Client: Which surface of the transcriptional activator RhaS does this minibinder cover?
Target: MKLLQRWLRKHFRLTKSIPGPLKQALESFNENAAPGVLNEQISVSQRHVERLFKHWMEMTPKQYQRILRVKRAIDYIREHSRANLAEVAHQFGFSDQAHMTREFRAIARITPGKV
Starting binder: MTEEELDEVFKAARKAAREKFIKGILNDDVTAEEAADLYEKSIERAFKKFLKKNNLEGLEKKIFNSPDFKELLGSQKSLKKDIYSLIQESKKSQ

This is the structural model for those sequences.
């Protein structure tokens, strides 16, 4: 019991709310157009955001963006039952249908045809 | 039980919880509170499996009811709920 308590105190910090830089990054990624990107201090802000993502979400910002891209494609396919999957891949920024299929399997554990 | 073994158990538990949180994001059929609850339950389930495998089931209540563990899970659950809510706040209707 004492080993676990010391380990938890050593490895975790508490916060009442999402850290500001992490919130800003999440909001930027949730928008299709990200106009705020033009105003950011890229190198220093990017490294800080990456540390926050790893600490709090256990993923990189790039991995989070990949998840969102798959989510948006899933939502579109569900709303458009006759959608052409090759066209969907281009619409959501996959290089081709095979790339989209690999991303669906890696992130959602299904293929686009099974959505 | 060593600190290294504990590190590996928690790493595995957080990975499993992350995967369930991602599924909650992708399915859109759960509330932010439900998604955060699935995260908490995934962490608890992984630690329960570890305790059972190591014949430490008697420590289950002490671990999960400890102030440090409650604060850890509470902080992570709140953060995951806030993140999930931000994802869902992108209004689908204009």

Consultant: A mostly helical face, from the target's W7 and F12 across W56 and E58 to Y64 and K71. All structures and binding effects here are computed, not measured.

Client: The first round is E3N/L6M/I83Y. Binder E3 pairs with target K10, L6 touches W7, and I83 touches I18 and M57. Does this strengthen or weaken the complex?

Consultant: It weakens it in the prediction, leaving no reliable pose. Tyrosine may be too bulky at 83, but the cause is unresolved.

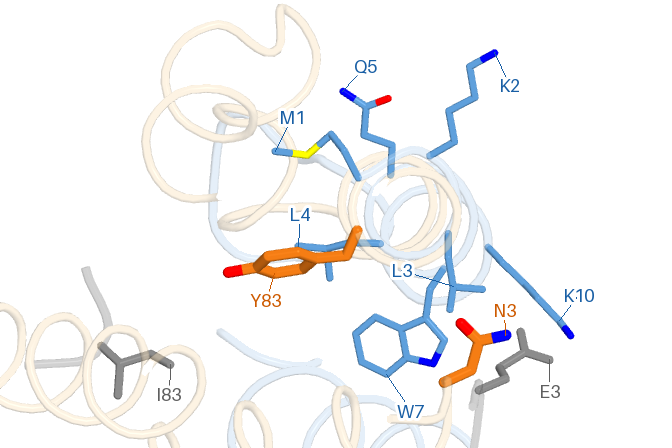
I83Y and E3N overlaid on the earlier pose near target L4, W7 and K10, with old side chains gray, new ones orange and target residues blue. Dashes in these pictures mark polar contacts in a single prediction; the description keeps to bonds found in a majority of the models.

Client: Next is K15R/S75V/Q76R. K15 has no steady partner, S75 touches target L14, and Q76 grazes F12. How does the grip change?

Consultant: The predicted grip strengthens greatly, making this the working design. The pose shifts: R76 forms a salt bridge with target E58, V75 brushes T15 and K16, and R15 stays free. The new charge pair plausibly helps, though it isn't tested alone.

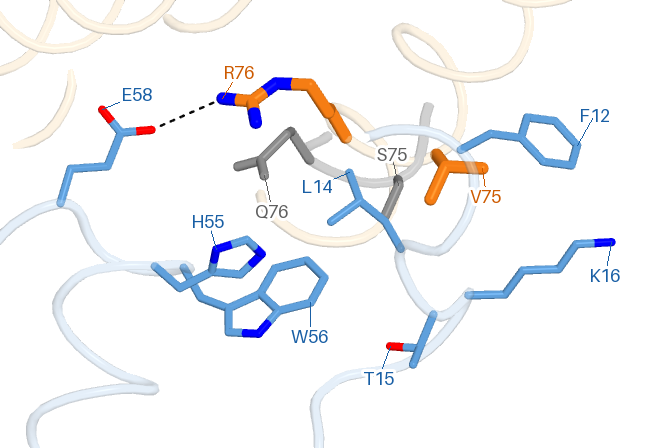
S75V and Q76R near target T15, K16 and E58.

Client: I25 rests on target Y64 and I67, and K80 hydrogen-bonds to W56's backbone. Is I25M/K80L worse at binding?

Consultant: Yes, it is predicted to be far worse. M25 keeps only I67, and leucine's side chain cannot donate a hydrogen bond. Either loss could matter.

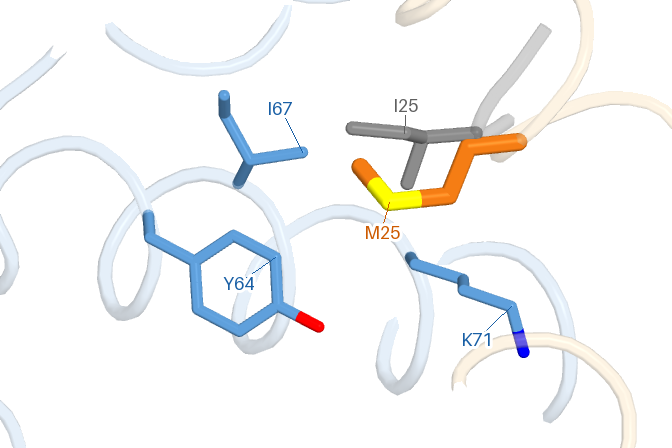
I25M near target Y64, I67 and K71.

Client: Would I25V/L86I improve the binder? I25 sits on that same pair, and L86 on target K23 and L26.

Consultant: Probably not; it looks far worse. I86 keeps its partners and adds a backbone hydrogen bond to N30, while V25 touches only K71. Both replacements at 25 lose Y64, so isoleucine's shape may matter.

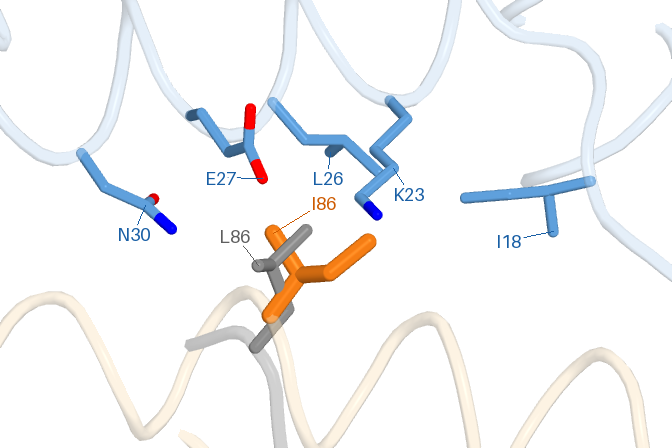
L86I near target K23, L26 and N30.

Client: D28 pairs with target K71 but lies near acidic D75, and I87 touches Y64. Does D28R/I87Y bring stronger binding?

Consultant: No, predicted binding weakens sharply. Y87 contacts L68 and K71, while R28 finds no partner. Reversing the charge sacrifices a salt bridge, which may contribute.

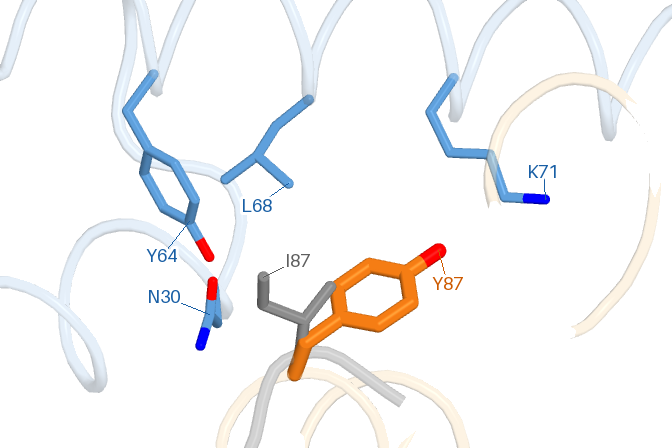
I87Y near target Y64, L68 and K71.

Client: Y39 skims target E58, and K91 pairs with D75 close to positive K71. Does Y39F/K91M strengthen or weaken the complex?

Consultant: The modelled complex weakens. F39 makes no lasting contact, and M91 lies against L68 and K71. That packing apparently doesn't repay the lost hydroxyl and charge.

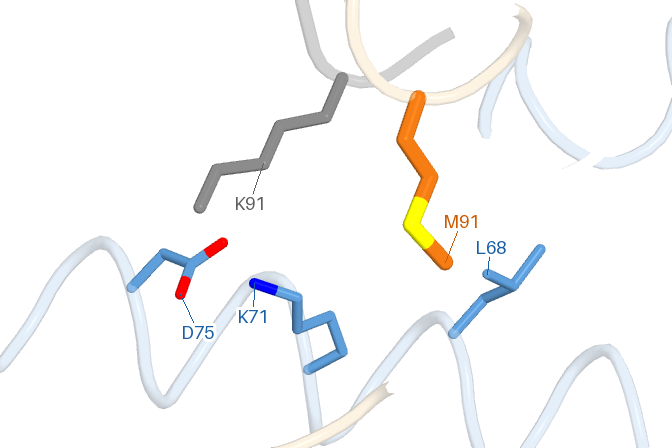
K91M near target L68, K71 and D75.

Client: L6 touches target W7, and F21 covers M57 and M59. What does L6I/F21D do to the grip?

Consultant: It is predicted to loosen it greatly. I6 adds L3 and L4, but D21 loses both methionines. A carboxylate is probably a poor substitute for a ring on that greasy patch.

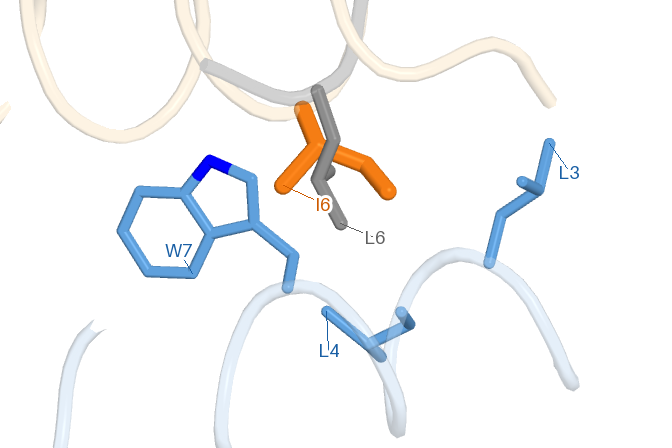
L6I near target L3, L4 and W7.

Client: D68 grazes target L8 and F12, while I83 contacts I18, L26 and M57. Is D68Q/I83T worse than the working design?

Consultant: No, it is predicted to be better, and both mutations carry forward. Q68 settles on F12 and T83 on Y64. Removing a charge beside nonpolar residues may help, as may a smaller side chain at 83.

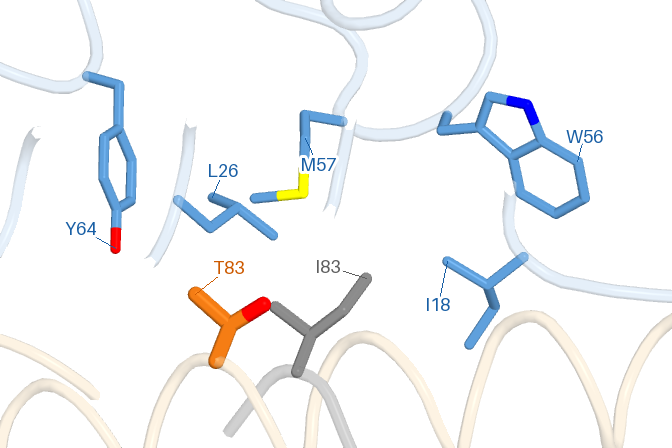
I83T near target I18, L26, M57 and Y64.

Client: I87 now touches target L68 and K71, while K91 touches D75 and pairs with E79. Would I87V/K91W make the binder better?

Consultant: Probably not; it looks much worse. V87 meets L26, M57 and Y64, while W91 hydrogen-bonds to N30 and Y64 and covers I67, L68 and K71. Despite that spread, losing lysine's acidic partners may be costly, as with K91M.

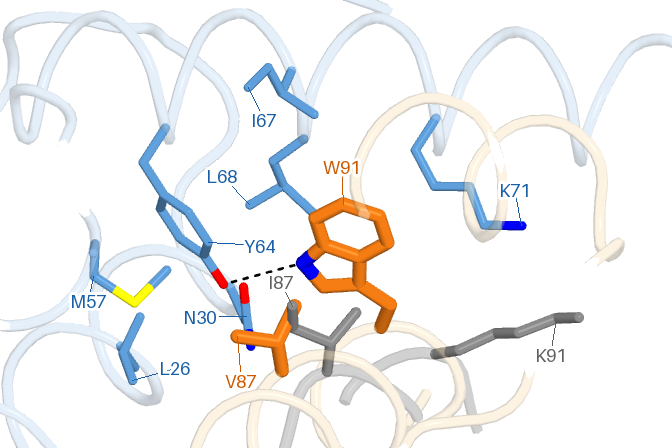
K91W and I87V near target N30, Y64 and K71, with the old binder overlaid on the new pose.

Client: Does I87F/Q94N give stronger binding? I87 still sits on target L68 and K71, and Q94 just reaches R72.

Consultant: No, computed binding falls steeply. F87 contacts Y64, I67 and L68, N94 is free, and the R76 bridge to target E58 disappears. Larger and smaller residues at 87 both accompany losses, suggesting a particular fit, though neither is tested alone.

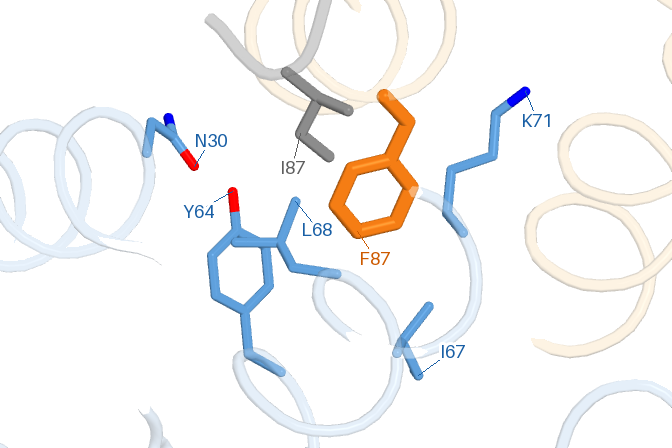
I87F near target Y64, I67 and L68.

Client: F10 lies on target W7 and H11. Binder L26 touches K71, I107 and A108, and its backbone bonds to R78. Does F10H/L26M strengthen or weaken the complex?

Consultant: It weakens the predicted complex. H10 keeps only W7, and M26 trades I107 for V70. The smaller, more polar ring may cover the aromatic patch less well.

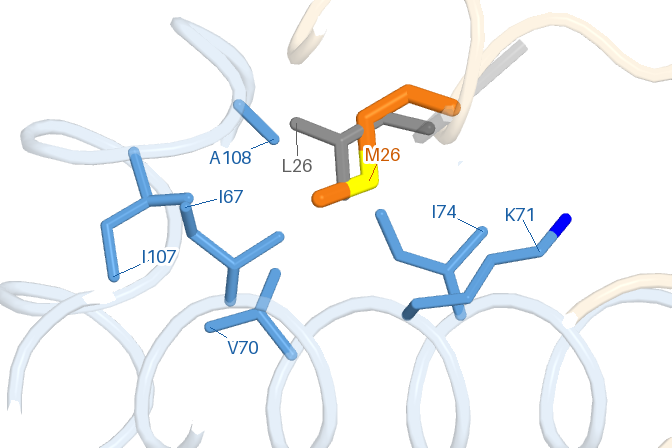
L26M near target V70, K71, I107 and A108.

Client: D7 hydrogen-bonds to target W7 and H11 and pairs with K10, while T83 touches Y64. Does D7E/T83I tighten or loosen the grip?

Consultant: The modelled grip loosens. E7 keeps the hydrogen bonds but loses the salt bridge, and I83 returns to L26 and M57. This fits a preference for shorter side chains at both positions.

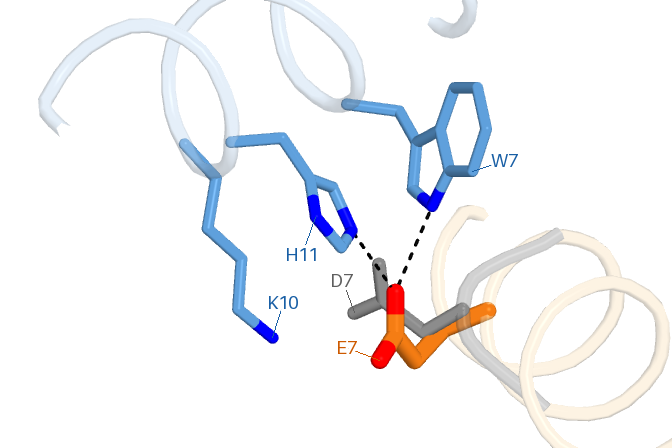
D7E near target W7, K10 and H11.

Client: K62 touches target M1 and L4, and L72 touches H11. Is K62E/L72D worse at binding?

Consultant: No, its predicted binding is better, and it becomes the working design. E62 keeps L4, while D72 nestles against F12 and W56 and hydrogen-bonds to R13's backbone. That bond, unavailable to leucine's side chain, may explain the gain, and added negative charge may suit this basic stretch.

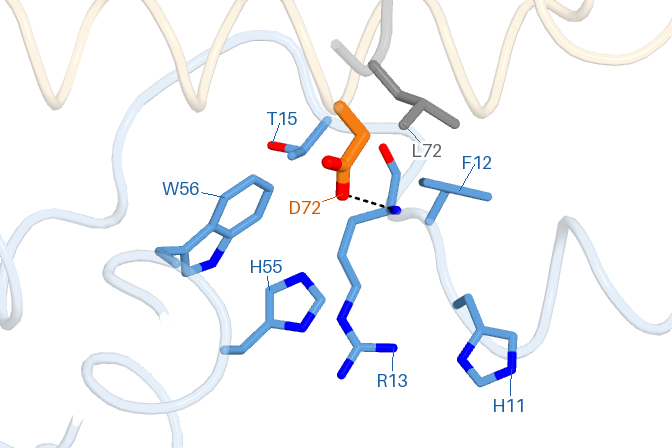
L72D near target F12, R13 and W56.

Client: N27 and V30 have no steady partners, and D82 grazes target I18. Would N27E/V30L/D82E improve things?

Consultant: Probably not; it looks far worse. None of the new residues holds a contact, but the pose shifts and binder F10 loses target H11 and F12. The contacts don't reveal why it moves.

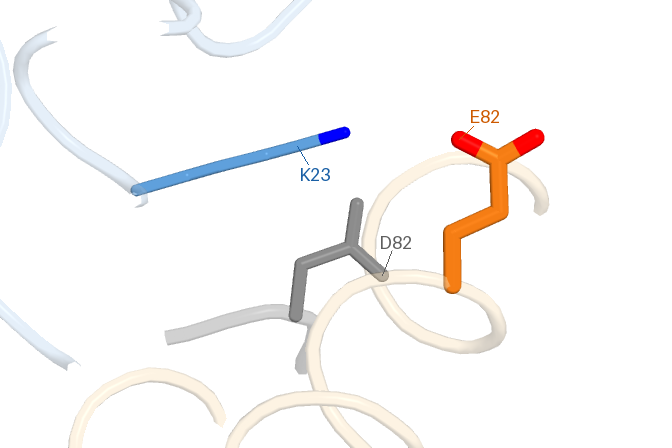
D82E near target K23, with the old binder overlaid on the new pose.

Client: Binder L26 contacts target K71, I107 and A108, and S66 touches L8. Does L26M/S66L bring stronger binding?

Consultant: No, binding is expected to weaken greatly. M26 reaches I67, V70 and I74 but again loses I107, and L66 only brushes L8. Leucine's branched shape may fit better at 26, though both methionine variants carry another mutation.

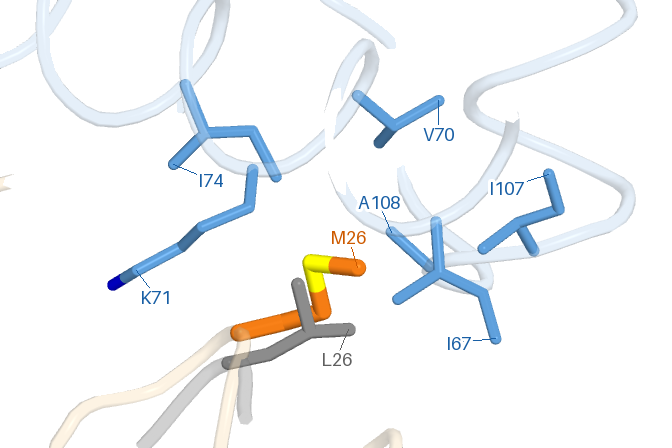
L26M near target I67, V70, I74 and I107.

Client: R14 bonds to the target backbone at K54 and H55, and R76 at H55 and W56. Both contact E58, R76 through a salt bridge. Does R14N/R76N strengthen or weaken the complex?

Consultant: It weakens it greatly in the prediction, and no trustworthy pose emerges. Asparagine probably lacks the reach and charge to sustain that network.

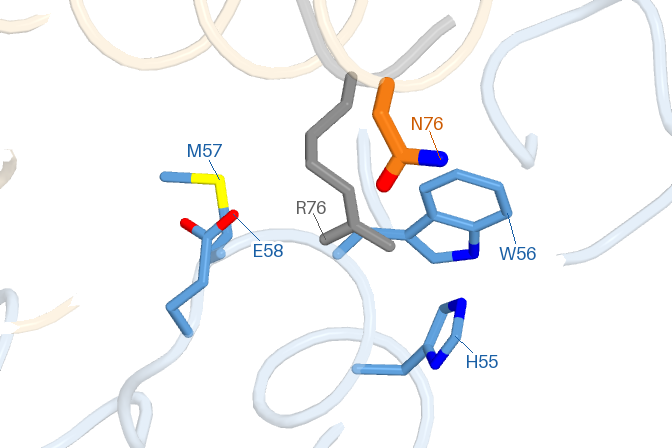
R76N overlaid on the earlier pose near target H55, W56 and E58.

Client: L59 skims target L4, and S85 has no steady partner. How does L59F/S85A affect the grip?

Consultant: The predicted grip is essentially unchanged, so the working design stays. F59 rests on L4 and A85 remains free. Extra packing at this edge seems to add little.

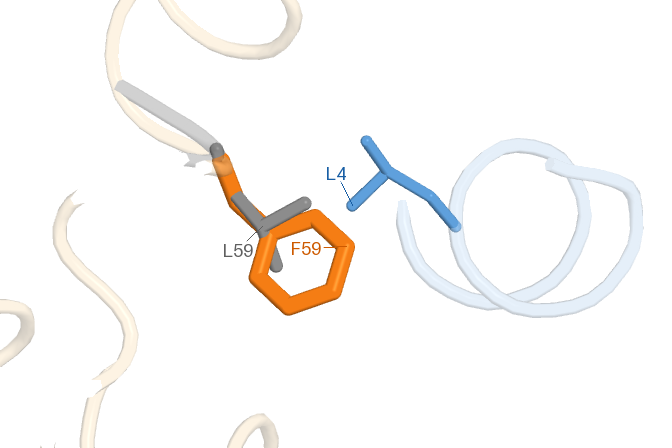
L59F near target L4.

Client: Which design is best overall?

Consultant: The one carrying K15R/K62E/D68Q/L72D/S75V/Q76R/I83T, predicted to bind far better than the start, with a confidently modelled interface.
Final binder: MTEEELDEVFKAARRAAREKFIKGILNDDVTAEEAADLYEKSIERAFKKFLKKNNLEGLEKEIFNSPQFKEDLGVRKSLKKDTYSLIQESKKSQ

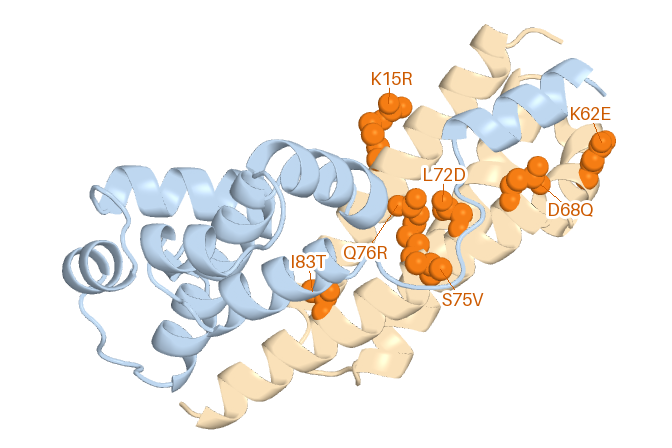
The final complex, with the target pale blue, the binder pale orange and side chains differing from the start as orange spheres.

Client: So what does this target want from a binder?

Consultant: The predictions favor long, positive side chains at binder 14, 76 and 80, bonding to the target's K54 to W56 backbone beside E58. They favor aspartate at 7 for target W7, K10 and H11, at 72 for the R13 backbone, and at 28 for K71 and R78, plus lysine at 91 near D75.

Nonpolar patches seem to want specific shapes: binder F10 on target W7 and F12, F21 on M57 and M59, I25 on I67, L26 on I107, and I87 on L68. Neutral Q68 and compact V75 and T83 also appear to fit.

Avoid shortening the arginines, putting charge at 21, resizing 25 or 87, enlarging 83, or trading polar anchors for extra packing. Because every round combines mutations, each preference is an inference.